Engineer: The site on hydrogenase maturation factor HypA, from Bacillota, sets a strand edge beside a helix. How does an 84-residue minibinder satisfy those backbone hydrogen-bonding groups while fitting side chains against a partly greasy, partly charged surface?

The target sequence is MHELAIMQSVVNVCEREAKSRGFRRVESITLSVGAVSGIVPECLYDFFPTAAKGSVAEGARLVTHTIPASIDCPDCGYSGEISGTECPRCGGWGYKLRQGREFYIESLEVE

The starting binder is MKKKYNLYKRIYFAKIYDADGEEVGIIAIVTDDELDLEEITLAALEALAKGDVQYTDEDGNVYYPKVPEEEALNEGYTVEVLNQ

The two are predicted to dock like this:
């Protein structure tokens, strides 16, 4: 797992935004994490303090939102969320994943 | 006063392997765009040439391996996207 590197990249974005926009301190960081991205939000909380030390993000509140996995199934026309590996309407697995792999910084709350 | 900025900055995490299949390191690619595998691979190999790829050993020591760009692109380095 590369959670420290993940959190370092988030902090680097915070530093670039601080320079660009003129703020000095991040109060909170909201991340959106895909349910099937392979990134486990609980682990991010463990590594964030280390990554943020000495940065504009030091002491910031880290918030994660889960992006549910969803599909477009060409076989039966289902479009929606899934919790397993098969289309819930027809049982097929030839669907296109519409979302669920993402990782992005949704927002920053700053001072 | 508190302010909120909606960023929606996408981050792709790419792991790089050498020609022997040994891990070289990881890079975060920050972008506003949705990228395909070819685009992510090129960005990751260019990052290797710049010394931006991070390797952490089992003791927690951090390194930034760097190779010439021509080597990064032509000498069998491969890329695995962790959050495809």
């Amino acid at each position: 797992m590369h959670e420290l590197a993940i959190m370092q990249s988030v902090v680097n974005v915070c530093e670039r935004e601080a320079k660009s926009r003129g703020f000095r301190r991040v109060e909170s960081i909201t991340l959106s994490v895909g349910a099937v991205s392979g990134i486990v939000p609980e682990c991010l909380y463990d590594f964030f303090p280390t990554a943020a030390k000495g940065s504009v993000a030091e002491g910031a509140r880290l918030v994660t939102h889960t992006i549910p996995a969803s599909i477009d199934c060409p076989d039966c026309g289902y479009s929606g969320e899934i919790s397993g590996t098969e289309c819930p309407r027809c049982g097929g697995w030839g669907y296109k994943l519409r979302q669920g792999r993402e990782f992005y910084i949704e927002s920053l709350e700053v001072e | 006063m508190k302010k909120k900025y909606n960023l929606y900055k996408r981050i792709y995490f790419a792991k790089i392997y050498d020609a022997d299949g040994e891990e070289v390191g990881i890079i975060a690619i920050v972008t506003d765009d949705e990228l395909d595998l070819e685009e992510i691979t090129l960005a990751a190999l260019e990052a290797l040439a710049k010394g931006d790829v991070q390797y952490t050993d089992e003791d927690g020591n951090v390194y930034y391996p760097k190779v010439p760009e021509e080597e990064a692109l032509n000498e069998g380095y491969t890329v695995e996207v962790l959050n495809q």

Analyst: Every structure and binding verdict here is computed, with none measured by experiment. Initially, the binder's first two strands pair with the target's backbone between F103 and V110, while its third strand meets the helix.

Engineer: What does I26M+A28K do in the binder's third strand?

Analyst: It is predicted to diminish binding sharply, leaving no reliable pose. Binder I26 rests against target H2, and A28 only grazes target S9. A long, charged lysine may not fit so near the helix, but methionine could share the blame.

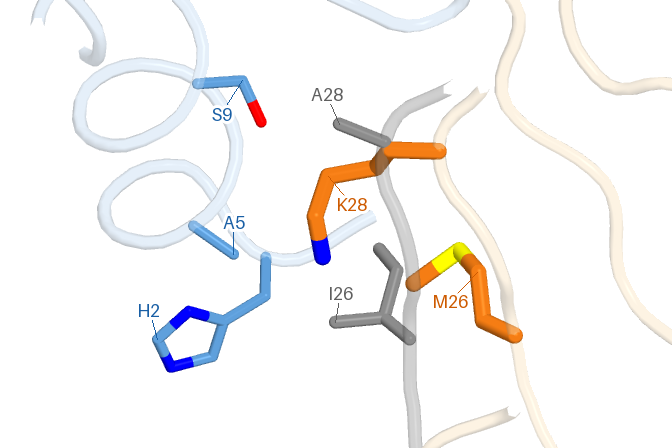
I26M+A28K near target H2, A5 and S9, with old side chains gray, new ones orange and target residues blue. Dashes in these pictures mark polar contacts in a single prediction; the description keeps to bonds found in a majority of the models.

Engineer: And L7K+N83F, both in binder loops?

Analyst: That variant is far less likely to bind, by the model, which cannot place it confidently. Binder L7 lies against target E17 and L108, while N83 merely brushes the region around target S37 and F103. Charge beside L108 could be costly, though the swaps aren't separated.

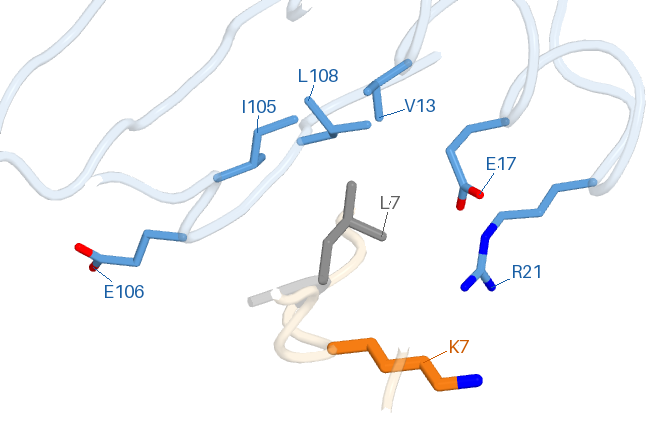
L7K near target E17, R21 and L108.

Engineer: What about F13P, in the binder's second strand?

Analyst: A large boost to binding is predicted, and it becomes the working design. Proline keeps the phenylalanine's contacts with target I6 and F103 but gives up I39. Elsewhere, binder K9 now reaches target V13, I11 reaches Y104, and A28 reaches I6. The smaller ring plausibly lets the surfaces settle closer.

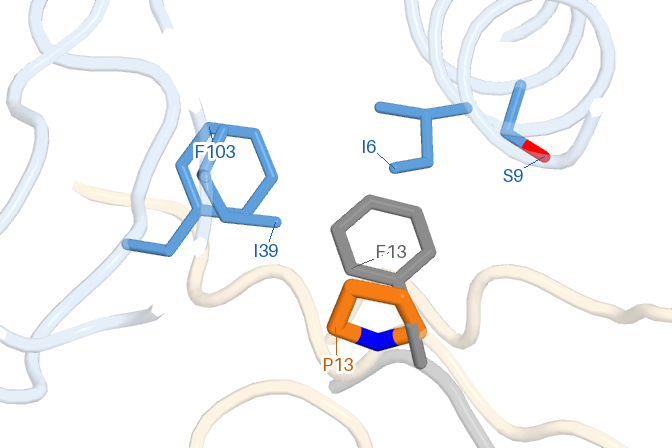
F13P beside target I6, I39 and F103.

Engineer: With proline in place, how does I11K+K15E fare on that strand?

Analyst: By the model, it is much less likely to bind, with no dependable pose. Binder I11 sits against target F103, Y104 and I105 and bonds to the F103 backbone, whereas K15 hardly meets target H2. Burying charge at position 11 is the likelier problem, though that is an inference.

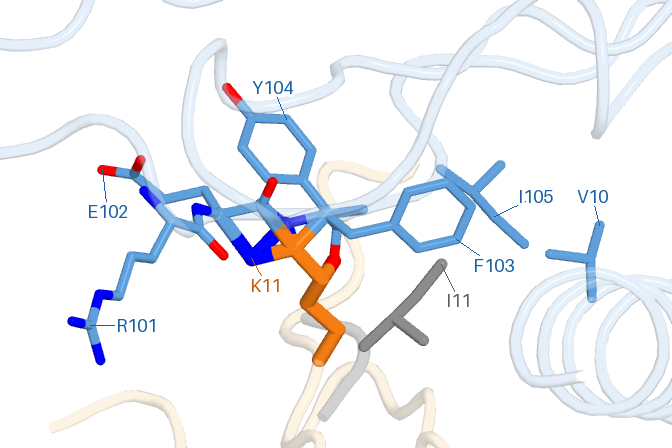
I11K among target V10, F103, Y104 and I105.

Engineer: What happens with N83L, near the binder's tail?

Analyst: Predicted binding is essentially unchanged. The asparagine touches target S37 and hydrogen-bonds to the R101 backbone; leucine instead leans on target I39 and F103. A polar contact seems to be traded evenly for greasy ones, and N83 stays.

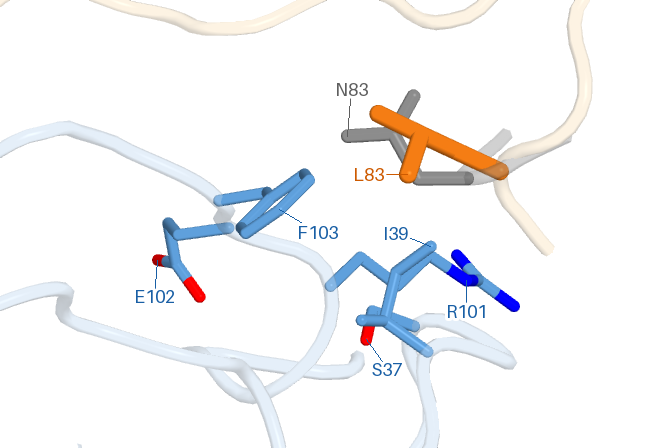
N83L near target S37, I39, R101 and F103.

Engineer: And Y8M+I26L, in the binder's second and third strands?

Analyst: The model finds it about as likely to bind, so neither swap is kept. Like the tyrosine, binder M8 lies against target Y104 and E106 and bonds to the backbone of I105 and E106. Binder L26 preserves the isoleucine's contacts with target H2 and A5.

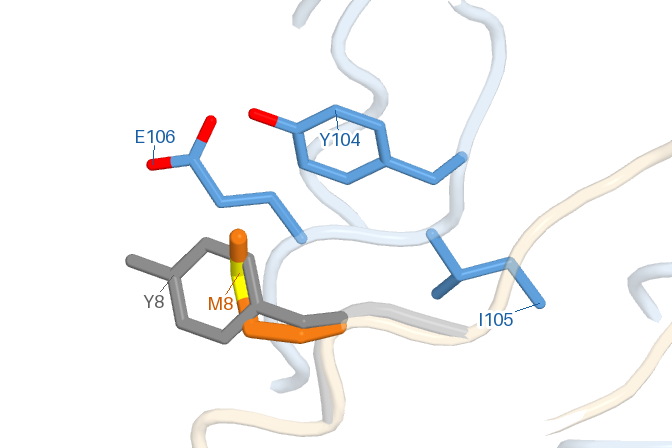
Y8M beside target Y104, I105 and E106.

Engineer: What does K3R do in the binder's first strand?

Analyst: It leaves predicted binding about level, and K3 remains. Both residues meet target V110 through backbone hydrogen bonding, which either positive side chain allows.

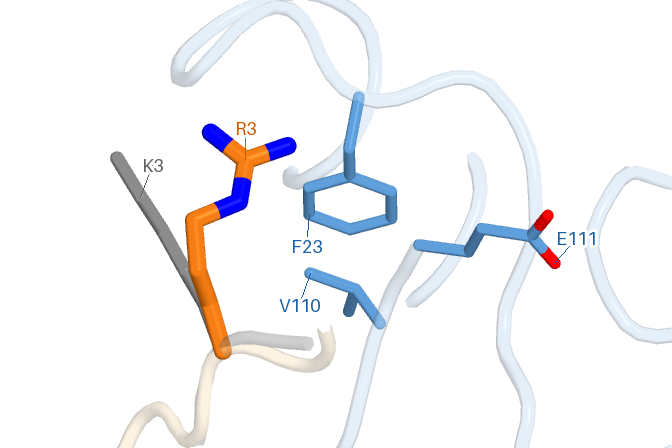
K3R near target F23, V110 and E111.

Engineer: And Y5F, farther along that strand?

Analyst: No real change in binding is predicted. Either ring nestles against target R21, F23 and V110, with the backbone bonded to L108. The hydroxyl looks dispensable, but the working design keeps Y5.

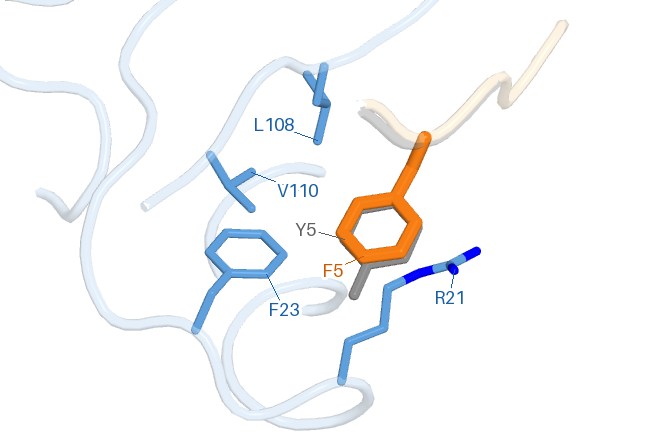
Y5F against target R21, F23, L108 and V110.

Engineer: How about I11W in the binder's second strand?

Analyst: That swap is predicted to diminish binding greatly. Tryptophan adds contacts with target S9 and V10 but loses the backbone bond to F103. Binder Y8 also loses its packing on target Y104 and E106 and its backbone bond to E106. The bulky ring appears to pry the paired strands apart.

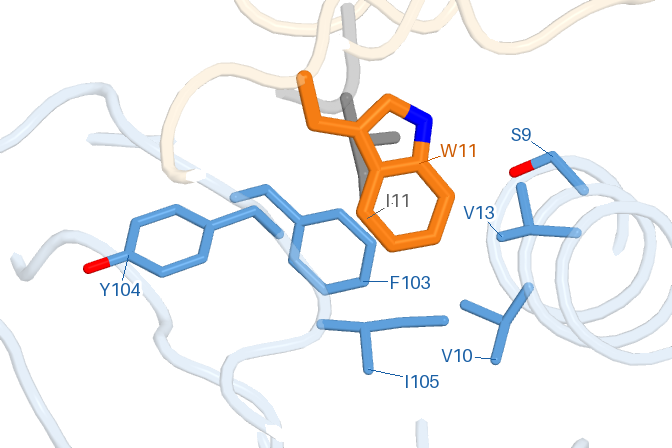
I11W among target S9, V10, F103 and I105.

Engineer: What about binder Y8F?

Analyst: It is neither more nor less likely to bind, by the model, so Y8 stays. Phenylalanine retains the packing on target Y104 and E106 and the backbone bonds. Together with the methionine variant, this suggests some freedom of side chain here.

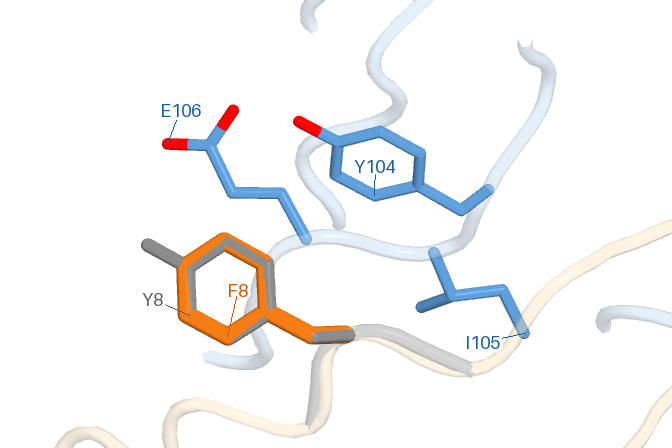
Y8F beside target Y104, I105 and E106.

Engineer: And Y5F+L82Y, at opposite ends of the binder?

Analyst: The pair is predicted to diminish binding. Binder F5 keeps the tyrosine's contacts, and Y82 touches target H2 as leucine does, while binder K4 loses target E109. Since Y5F alone is neutral, L82Y is the likely cause, though its contacts don't show why.

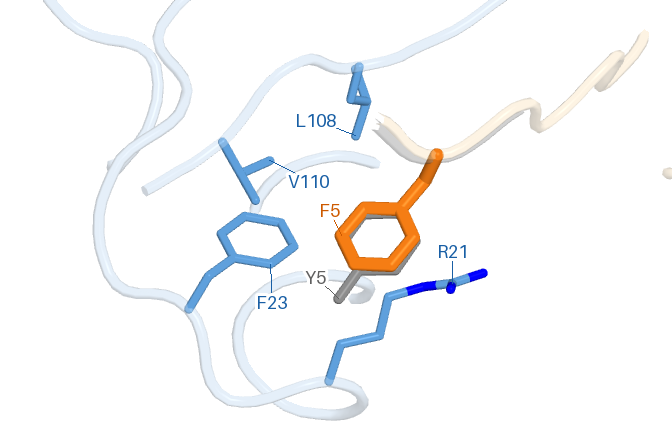
Y5F near target R21, F23 and V110.

Engineer: What does K9Y+V30I do in the binder's second and third strands?

Analyst: This variant is more likely to bind, by the model, and becomes the working design. Binder Y9 keeps the lysine's contact with target V13 and backbone bond to I105, and adds packing and a hydrogen bond with E17, which binder L7 no longer touches. Binder I30 extends the valine's contact with target V13 to S9, V10 and I105. Both plausibly fill space along the helix, so neither gets sole credit.

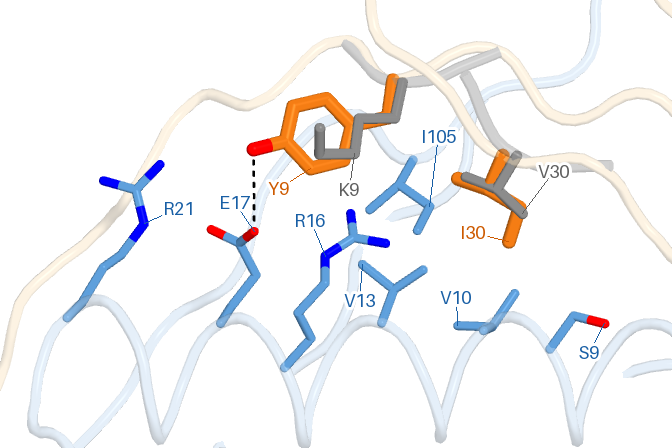
K9Y+V30I near target S9, V10, V13, E17 and I105.

Engineer: On that design, how does binder I11F fare?

Analyst: The model makes it far less likely to bind. Phenylalanine reaches target S9 and V10 and keeps the backbone bond to F103, yet binder Y8 loses its backbone bond to target E106, and P13 loses F103. As with tryptophan, extra bulk seems to disturb the neighbours.

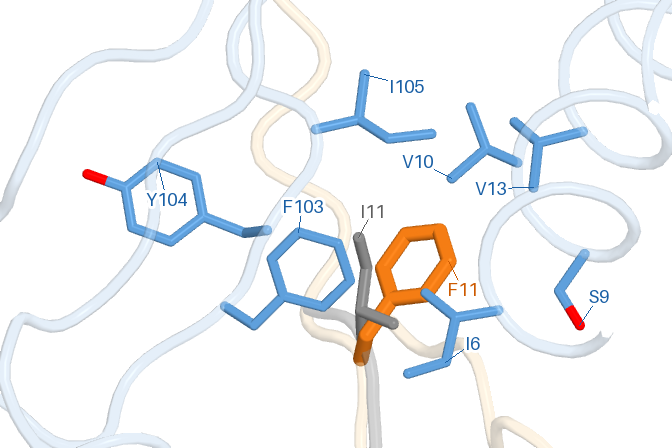
I11F among target S9, V10, F103 and I105.

Engineer: And Y9K+L82Q, in the binder's second strand and tail?

Analyst: Diminished binding is the prediction, so both are dropped. Binder K9 still touches target V13 but loses the tyrosine's hold on E17. Binder Q82 leaves target H2 to touch I39 and bond to the G38 backbone. This fits a useful role for Y9, although position 82 also changes.

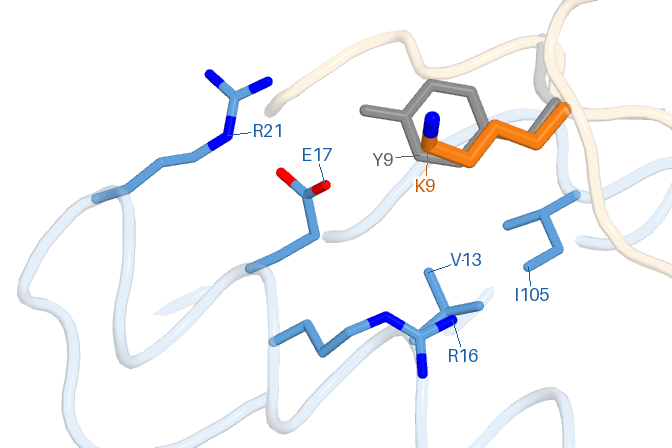
Y9K near target V13, E17 and I105.

Engineer: What about L7V, in the loop after the binder's first strand?

Analyst: Predicted binding holds steady, and L7 stays. Valine touches target I105 instead of L108 and retains the backbone bond to E106, while binder Y9 gains a hydrogen bond to target R21. Either modest aliphatic side chain appears to suit the spot.

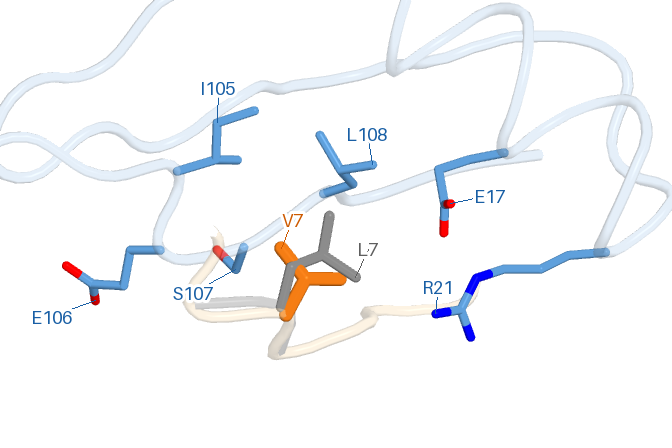
L7V near target I105, E106 and L108.

Engineer: And Y5Q+L7Y, in that same stretch?

Analyst: It is less likely to bind, by the model. Binder Q5 hydrogen-bonds to target R21 but gives up the ring's packing on R21, F23 and V110. Binder Y7 adds hydrogen bonds to target E17 and R21, while Y8 loses its packing and backbone bond with target E106. The new polar bonds apparently don't repay those losses, though either swap could be responsible.

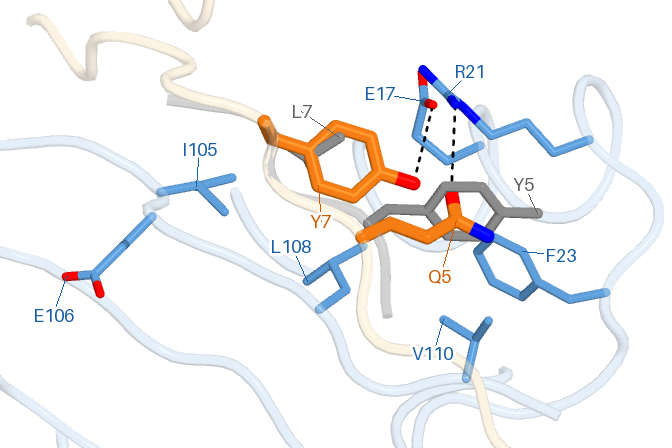
Y5Q+L7Y near target E17, R21, F23 and V110.

Engineer: Which design comes out best overall?

Analyst: The one carrying K9Y+F13P+V30I, which has a confidently modelled interface and is predicted to bind far better than the start.

Its sequence is MKKKYNLYYRIYPAKIYDADGEEVGIIAIITDDELDLEEITLAALEALAKGDVQYTDEDGNVYYPKVPEEEALNEGYTVEVLNQ

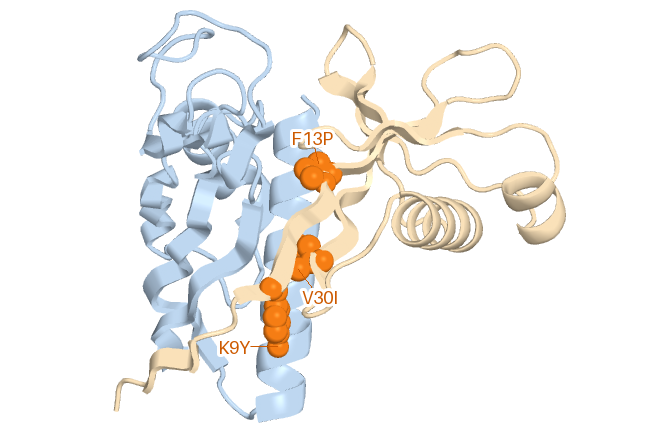
The final complex, with the target pale blue, the binder pale orange and the side chains changed by K9Y+F13P+V30I as orange spheres.

Engineer: So what does this target want from a binder?

Analyst: The predictions favor unbroken backbone pairing from binder positions 3, 5, 7, 8, 9 and 11 to the target's strand edge. On the binder, they favor an aromatic ring at 5 against target F23 and V110, a modest aliphatic residue at 7, isoleucine at 11 beside target F103 and I105, and compact proline at 13 by target I6. Tyrosine at 9 and isoleucine at 30 are favored together along the helix, while 3, 8 and 83 tolerate some variation.

The predictions argue against large rings at binder position 11 and, from paired swaps only, against lysine at 7, 11 or 28 and replacing L82 with tyrosine or glutamine. Added contacts are not expected to help when they cost the strand pairing.